Lecture notes: an antibody Fv on the helical face of ClpS

The target was the ATP-dependent Clp protease adapter protein ClpS from an unclassified Planctomycetota bacterium. ClpS proteins are known for handing certain substrates to the Clp protease. The binder was an antibody Fv, with a heavy chain (HC) and a light chain (LC), each numbered sequentially from its first residue.

Target sequence: MPGTIVLDEPETVDEERLAPLWKVICHDDPITTMEFVVDMLTKIFRQPMPRAMELMLRVHMQGSAVIGLWPESVARKKVNRAHAMARAQLFPLTLSLEKDE

Starting binder sequence: VH: QVQLQESGPGLVKPSQTLSLTCSFSGFSLTDSRYALGWIRQPSGKGLEWLAHIRSDDNTYYNPSLKSRLTISKDTSKNQVSLKITSVTAADTAVYFCARGEVRLGPIDDWGQGTLVTVSS VL: DIQMTQSTSSLSASVGDRVTITCRASQDIRYTLSWYQQKPGKAVKLLIYYTQLLQSGVPSRFSGSGSGTDYTLTISSLQQEDFATYFCLQYRGNLWTFGQGTKLEIK

Predicted complex (target, then binder):
Amino acid sequence: MPGTIVLDEPETVDEERLAPLWKVICHDDPITTMEFVVDMLTKIFRQPMPRAMELMLRVHMQGSAVIGLWPESVARKKVNRAHAMARAQLFPLTLSLEKDE
Amino acid sequence: QVQLQESGPGLVKPSQTLSLTCSFSGFSLTDSRYALGWIRQPSGKGLEWLAHIRSDDNTYYNPSLKSRLTISKDTSKNQVSLKITSVTAADTAVYFCARGEVRLGPIDDWGQGTLVTVSS
Amino acid sequence: DIQMTQSTSSLSASVGDRVTITCRASQDIRYTLSWYQQKPGKAVKLLIYYTQLLQSGVPSRFSGSGSGTDYTLTISSLQQEDFATYFCLQYRGNLWTFGQGTKLEIK
């Protein structure tokens, strides 16, 4: 009878707390509205309105902006939700992930 | 170079239909980035948005005038038209064609305007 | 419908002055506000969009600010060519409303 030991994939809570952080990057495109970008940043990434405005302006002026840093699993979840929100309104908004090294 | 040129009848009698055409160049209304619309200004008064139309054929009208307005486009001729039914003296104004970028939101290019007088 | 109020219909100033023009919305417009300049005989010109973004070719003495219902256009050092009528436009959603305009006149 196998022991009661935890498998290779034990509770990942500690791993997520200690894991390397990932940048979430928002990219500009010619279709997605500025109003939508601000709305997405406040709703998905919980950015206060002044910060969401600042980030949106950076996306517009510089082509992209780093929204923040999260553990990989959290970052991927937020990106998936943001893409779903965008696609529901037929916007091509794209967020990407980059390990913070 | 973006260019917008309004044309209209100059003079229209009360109760008739006012027809305006905007001929444009330097962009295409098949391009989903753009919308074209109409704004008017009675003499000595402010600007009033009337309507706009997007590349996907969505149309938007000023609610206070909606029952009297029809905006349409002819992308093969690079034209957008506005009709205003049942005109009165209150419709006397300079009429502007204007372009906006949907992504950015605001109107960014304006024609020089054409005066329409409704005379009794 | 969202209403826009420019409470000052005309304003006198001298070259070199700092001028502010304000617009108030009847409800939160979430930064969806632009500013336009109108002179007789000239095409209407966009100055500022999305509250604070300067349109290409517009001098840096023009700036915009605001949030919620209250928005401001500032001209930091007024020039002779800045005497004109200024309008705000709210564009939250797809129904647009202009303010009544503020005529800036030479003192």
């Amino acid at each position: 009878m196998p022991g009661t030991i935890v498998l290779d994939e034990p509770e990942t809570v500690d791993e997520e707390r200690l894991a390397p952080l990932w940048k979430v990057i928002c990219h500009d495109d010619p279709i997605t509205t500025m109003e939508f970008v601000v709305d997405m940043l406040t709703k998905i990434f919980r950015q206060p309105m002044p910060r969401a405005m600042e980030l949106m302006l950076r996306v517009h002026m510089q082509g992209s902006a780093v929204i923040g840093l999260w553990p990989e699993s959290v970052a991927r979840k937020k990106v998936n939700r943001a893409h779903a929100m965008a696609r529901a309104q037929l916007f091509p908004l794209t967020l990407s992930l980059e390990k913070d090294e | 170079q973006v260019q917008l040129q309004e044309s209209g009848p100059g003079l229209v009698k009360p109760s008739q239909t006012l027809s305006l055409t905007c001929s444009f160049s330097g962009f295409s209304l098949t391009d989903s980035r753009y919308a074209l619309g109409w704004i008017r200004q009675p003499s000595g008064k402010g600007l009033e948005w009337l309507a706009h139309i997007r590349s996907d054929d969505n149309t938007y009208y000023n609610p206070s005038l909606k029952s009297r307005l029809t905006i349409s486009k002819d992308t093969s001729k690079n034209q957008v038209s506005l009709k205003i039914t049942s005109v009165t003296a209150a419709d006397t104004a300079v009429y502007f064609c204007a372009r906006g970028e949907v992504r950015l939101g605001p109107i960014d290019d304006w024609g020089q305007g054409t005066l329409v007088t409704v005379s009794s | 419908d969202i209403q826009m109020t420019q409470s000052t219909s005309s304003l006198s100033a001298s070259v070199g002055d700092r001028v502010t023009i304000t617009c108030r919305a009847s409800q939160d417009i979430r930064y969806t506000l632009s500013w336009y300049q109108q002179k007789p005989g000239k095409a209407v010109k966009l100055l500022i969009y999305y509250t604070q973004l300067l349109q290409s070719g517009v001098p840096s003495r023009f700036s915009g600010s605001g949030s919620g219902t209250d928005y401001t256009l500032t001209i930091s050092s007024l020039q002779q060519e800045d005497f004109a009528t200024y309008f705000c436009l709210q564009y939250r959603g797809n129904l647009w409303t202009f303010g009544q305009g503020t005529k800036l006149e030479i003192k």

The site posed a mixed chemical problem. Target helices presented an oily patch built from Met34, Val38, Met49, Met53, Met56 and Leu57, with acidic Glu35 and Asp39 close by. A neighboring loop added Asp28, Asp29 and Pro30. A binder therefore had to cover greasy surface and answer negative charge at once. In the starting model, HC Arg103 served the acidic loop, LC Arg30 paired with target Asp39, and LC Tyr31, Tyr50 and Leu53 lay on the oily patch.

All structures here were modelled, and every verdict on binding is a computed prediction, not a measurement. Each round tested its swaps on the best design so far, called the parent.

1. Round 1 made two swaps in CDR-L2, LC Q52F + L53S. Here was the call for the pair: predicted binding was down, by a large margin, so the starting design remained the parent. Parent Gln52 had packed against target Met53 and Leu57, while parent Leu53 had covered target Met34, Leu57 and His60. In the variant, neither new side chain could be placed reliably. Serine is smaller and more polar than leucine, which may have cost oily contact, but the paired test cannot divide the blame.

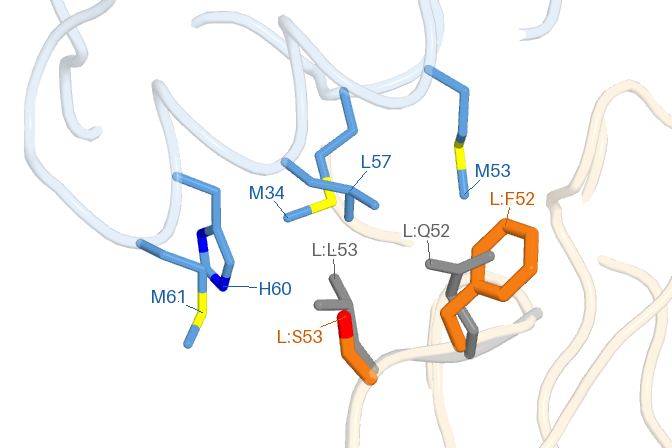
Close-up of LC Q52F + L53S laid onto the earlier pose, with the old side chains gray, the new ones orange and target residues Met34, Met53, Leu57, His60 and Met61 blue. Throughout, dashed lines are the polar contacts of just the one model drawn; some don't hold up in repeat predictions, and the text doesn't count them.

2. Round 2 made one swap in CDR-L1, LC Y31M. The variant's affinity probably stayed level with the parent's, and the parent was kept. Tyr31 had rested on target Met49 and Met53; Met31 kept only Met53. Nearby, LC Tyr50 picked up contact with target Glu35, while LC Arg30 lost Met49 and LC Leu53 lost His60. Methionine is also large and largely apolar, which may be why the exchange came out even.

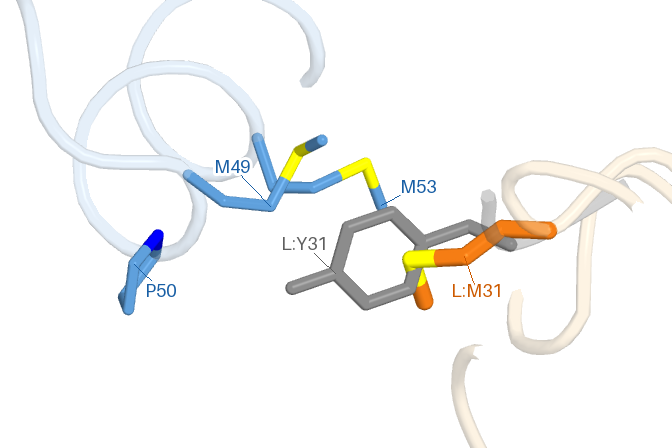
Close-up of LC Y31M beside target Met49, Pro50 and Met53.

3. Round 3 turned to CDR-H3 with HC R103K. Compared with the parent, it was predicted to enhance affinity for the target, a plain gain, and it became the new parent. Arg103 had formed a salt bridge with target Asp28, a side-chain hydrogen bond to the backbone of Asp29, packing on Pro30, a backbone-to-backbone hydrogen bond with Met34 and a hydrogen bond to His60. Lys103 kept all of these except the one to His60. Lysine preserves the positive charge that the acidic loop seems to favor, but the contacts do not explain why it did better than arginine.

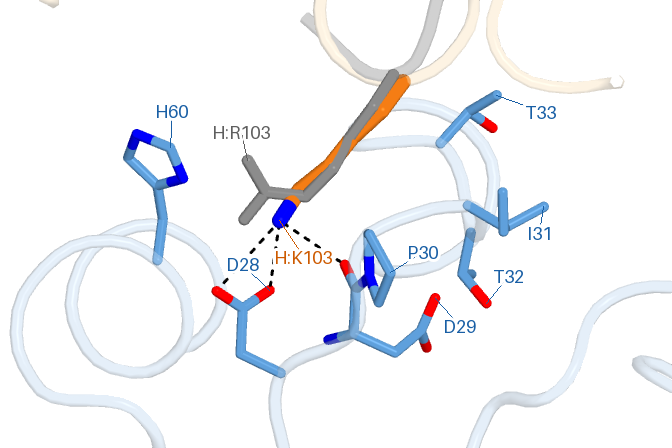
Close-up of HC R103K with target Asp28, Asp29, Pro30, Ile31, Thr32, Thr33 and His60.

4. Round 4 returned to CDR-L1 with LC Y31F. Summary line: LC Y31F and predicted binding to the target. Direction: downward, plainly, and the parent stood. Phe31 still packed on target Met49 and Met53, just as Tyr31 had. Around it, LC Arg30 lost Met49 and the backbone of LC Gly93 lost its hydrogen bond to Glu35. There were gains too: HC Arg33 on Pro30, HC Lys103 on Ile31 and LC Tyr50 on Glu35. Loss of the tyrosine hydroxyl is not a sufficient explanation, since methionine lacks it as well and had held level, so the cause stays open.

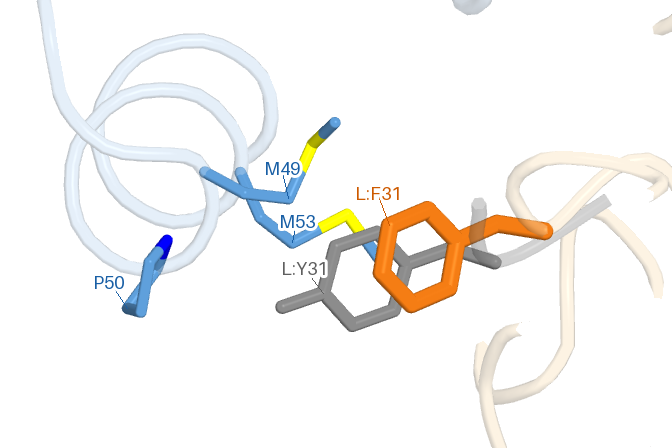
Close-up of LC Y31F beside target Met49, Pro50 and Met53.

5. Round 5 examined a CDR-H1 swap, HC S32R. Predicted binding to the target was enhanced by it, again plainly, and the swap was carried forward. Ser32 had made only marginal contact with target Ile31. Arg32 packed on Ile31 and its side chain hydrogen-bonded to the backbone of Leu90. LC Tyr50 also gained contact with Glu35, while HC Arg33 gave up Ile31. The likely reason is reach: arginine is much longer than serine and can both pack and hydrogen-bond.

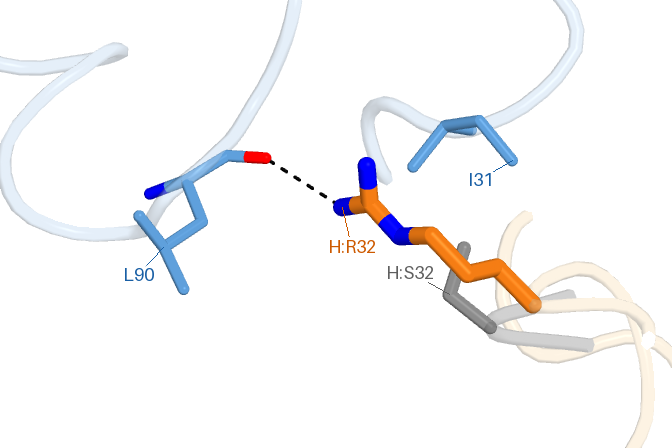
Close-up of HC S32R with target Ile31 and Leu90.

6. Round 6 tested HC L104I in CDR-H3. The swap left predicted binding to the target about unchanged, and the parent was retained. Leu104 had packed on target Met34, and Ile104 did the same; the one loss nearby was LC Tyr50's contact with Val38. Leucine and isoleucine match in size and oiliness, which probably accounts for the tie.

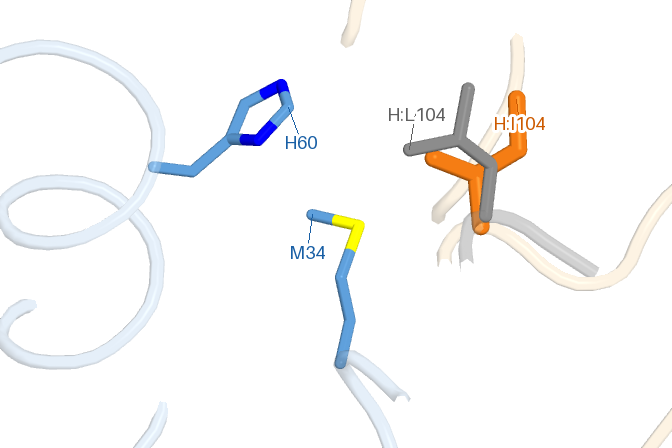
Close-up of HC L104I with target Met34 and His60.

7. Round 7 tried LC L53F in CDR-L2. The call for this swap: predicted binding was down, plainly, and the parent did not change. Leu53 had covered target Met34 and Leu57; Phe53 kept Leu57, left Met34 and added Met53 and Met56. HC Lys103 gained packing and a hydrogen bond with His60 but lost its bond to the backbone of Asp29. LC Arg30 gained a salt bridge with Glu35 but lost Met49. Perhaps the bulkier ring disturbed a good fit, since more oily contact at this position did not bring a better prediction.

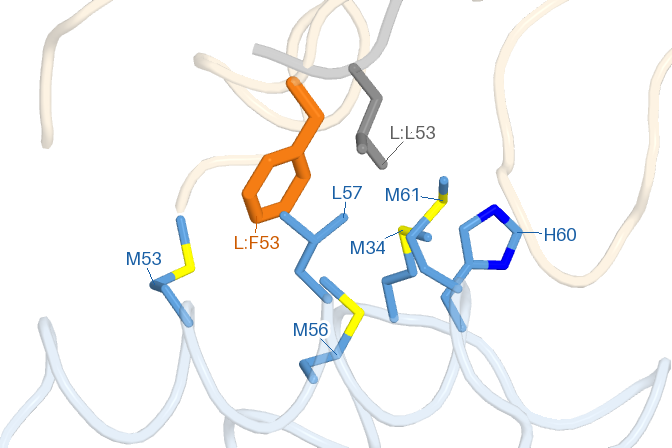
Close-up of LC L53F with target Met34, Met53, Met56, Leu57, His60 and Met61.

8. Round 8 paired a CDR-L2 swap with a CDR-L3 swap, LC Y50H + R92N. The variant's affinity probably sank far below the parent's, and the parent was kept. Tyr50 had touched target Met34, Glu35, Val38, Met53 and Met56; His50 lost Glu35 and Val38. Arg92 had only grazed Glu35, and Asn92 had no steady contact. LC Arg30 also lost Met49, and LC Gln52 lost Met53. Histidine is smaller and more polar than tyrosine, a plausible handicap on this surface, though the two swaps were not separated.

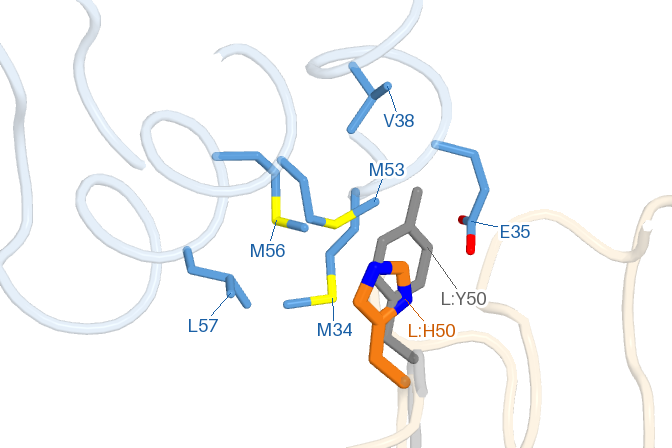
Close-up of LC Y50H with target Met34, Glu35, Val38, Met53, Met56 and Leu57.

9. Round 9 placed leucine in CDR-L1, LC Y31L. Compared with the parent, it was predicted to reduce affinity for the target, and heavily, so it was set aside. Where Tyr31 had packed on target Met49 and Met53, Leu31 only grazed Met53. LC Arg30 lost Met49 too. Leucine's smaller side chain probably left part of the oily patch uncovered.

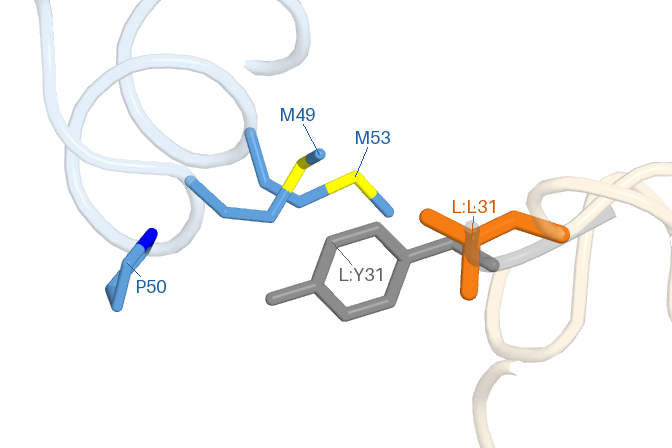
Close-up of LC Y31L beside target Met49, Pro50 and Met53.

10. Round 10 changed CDR-L3 with LC Y91Q. Summary line: LC Y91Q and predicted binding to the target. Direction: none to speak of, and the parent continued. Both Tyr91 and Gln91 merely skimmed target Glu35. LC Tyr50 exchanged its packing on Glu35 and Val38 for a side-chain hydrogen bond to the backbone of Glu35, and LC Tyr49 lost Met34. With so little contact at position 91 itself, a small effect is unsurprising.

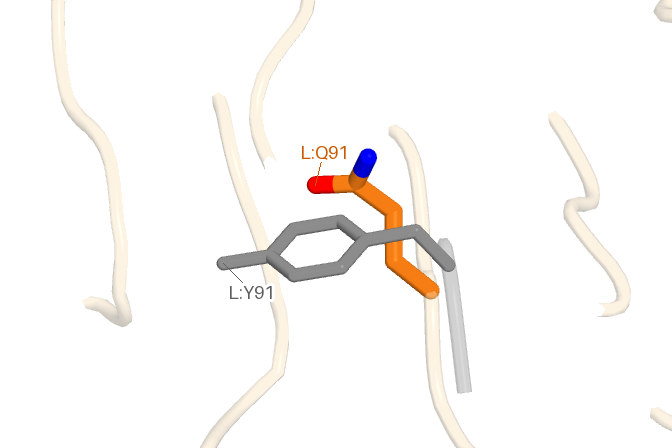
Close-up of LC Y91Q, with no target residue near enough to be drawn.

11. Round 11 changed two neighboring tyrosines, one in the framework and one in CDR-L2, with LC Y49R + Y50K. Predicted binding to the target was greatly diminished by the pair, and the parent survived. Tyr49 had packed on target Met34 and hydrogen-bonded to His60; Arg49 held no steady contact. Lys50 kept Met34, Met53 and Met56 but lost Glu35 and Val38, and LC Leu53 lost Met34. Placing charge against methionines is probably costly, although the pair does not show which swap hurt more.

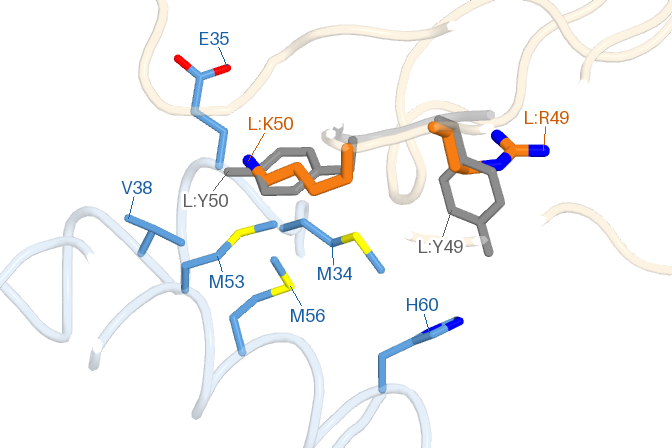
Close-up of LC Y49R + Y50K with target Met34, Glu35, Val38, Met53, Met56 and His60.

12. Round 12 joined a CDR-L1 swap to a CDR-L3 swap, LC R30W + G93K. Together they weakened predicted binding to the target, plainly, and were not adopted. Arg30 had formed a salt bridge with target Asp39 and packed on Met49; Trp30 kept only the packing. Lys93, like Gly93 before it, barely met Glu35. Uncharged tryptophan cannot replace the salt bridge, a likely part of the loss, but the G93K swap was never tested alone.

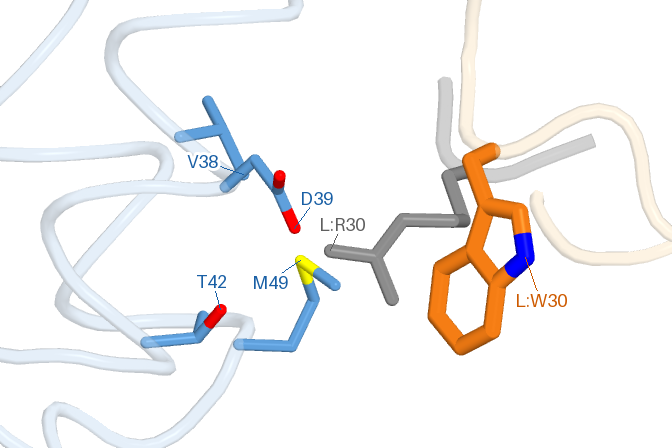
Close-up of LC R30W with target Val38, Asp39, Thr42 and Met49.

13. Round 13 put an acid into CDR-L2, LC Y50D. The call here: predicted binding was down, by a large margin, and the parent was unchanged. Tyr50 had spanned target Met34, Glu35, Val38, Met53 and Met56, whereas Asp50 had no position the model could settle on. A small, negative side chain is poorly suited to methionines and to nearby Glu35, which probably explains the drop. This swap stood alone, so the result belongs to position 50.

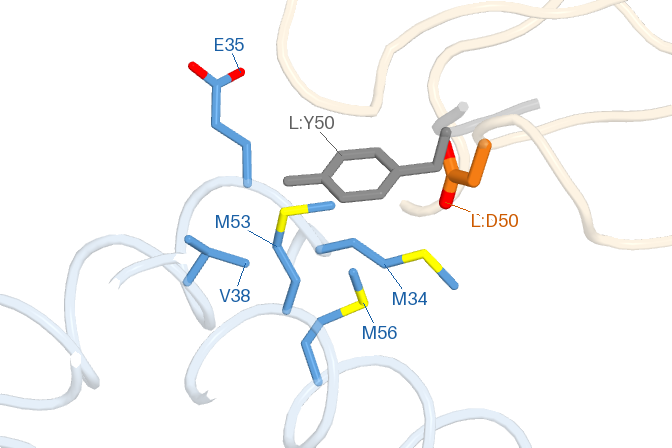
Close-up of LC Y50D with target Met34, Glu35, Val38, Met53 and Met56.

14. Round 14 combined swaps in CDR-L1 and CDR-L2, LC Y31I + Y50F. The variant's affinity probably fell plainly below the parent's, and the parent held. Ile31 kept target Met53 but lost Met49. Phe50 kept Met34 and Met56 but lost Glu35, Val38 and Met53. The shrunken contact fits the weaker prediction, with no way to apportion it between the two.

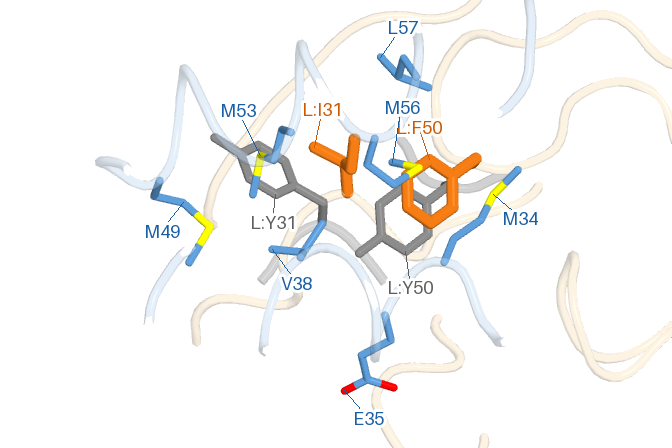
Close-up of LC Y31I + Y50F with target Met34, Glu35, Val38, Met49, Met53, Met56 and Leu57.

15. Round 15 joined a CDR-H3 swap to a CDR-L1 swap, HC P106A + LC T32V. Compared with the parent, the pair was predicted to enhance affinity for the target, plainly, and it was carried forward. Neither Pro106 nor Ala106 had steady target contact, and Val32 packed on target Glu35 as Thr32 had. Elsewhere, HC Arg32 added packing on Leu90, HC Lys103 added Thr33, and LC Tyr50 gained a side-chain hydrogen bond to the backbone of Glu35 while losing its packing there and on Val38. LC Leu53 lost Met34. These mixed shifts do not clearly explain the gain, and neither swap can claim it.

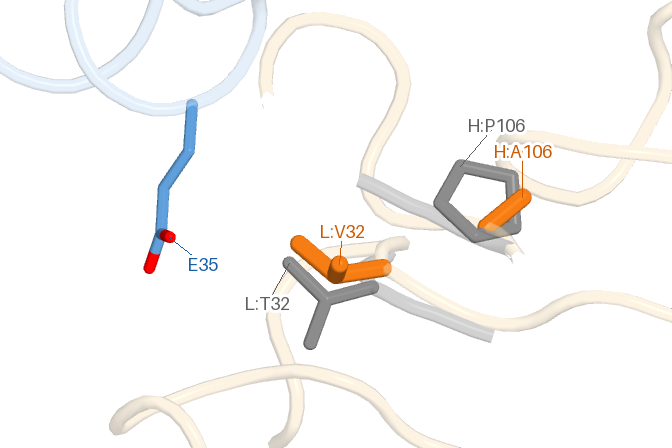
Close-up of HC P106A + LC T32V with target Glu35.

The design from round 15 was the overall best, predicted to bind far better than the start. It carried HC S32R, R103K and P106A, plus LC T32V.

Final binder sequence: VH: QVQLQESGPGLVKPSQTLSLTCSFSGFSLTDRRYALGWIRQPSGKGLEWLAHIRSDDNTYYNPSLKSRLTISKDTSKNQVSLKITSVTAADTAVYFCARGEVKLGAIDDWGQGTLVTVSS VL: DIQMTQSTSSLSASVGDRVTITCRASQDIRYVLSWYQQKPGKAVKLLIYYTQLLQSGVPSRFSGSGSGTDYTLTISSLQQEDFATYFCLQYRGNLWTFGQGTKLEIK

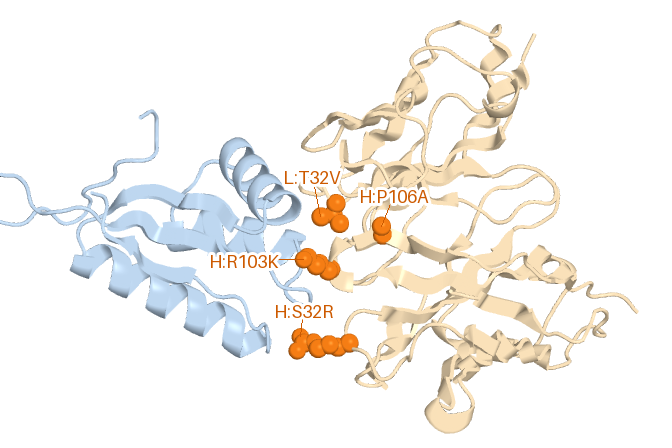
The whole final complex, with the target pale blue, the binder pale orange and the side chains that differ from the start shown as orange spheres.

What does this target want from a binder? At its acidic loop, the predictions favored a positive side chain at HC 103, with lysine ahead of arginine. At HC 32 they favored a long side chain that can pack on target Ile31 and reach the backbone of Leu90; arginine did both. HC 104 seemed to need only a medium-sized oily residue against Met34.

On the methionine patch, LC Tyr50 looked central. Aspartate there was heavily penalized on its own, and histidine, lysine and phenylalanine each appeared in a losing pair, so the predictions favor keeping tyrosine and avoiding charge. At LC 31, tyrosine or methionine served about equally, phenylalanine was worse and leucine much worse; oiliness alone was not enough. At LC 53, leucine was favored over the larger phenylalanine, and serine fared badly in company with Q52F.

LC Arg30 is worth keeping for its salt bridge with target Asp39, though the evidence against tryptophan comes from a pair. LC 91 appeared tolerant. HC P106A and LC T32V are best treated as a package until each is tested alone.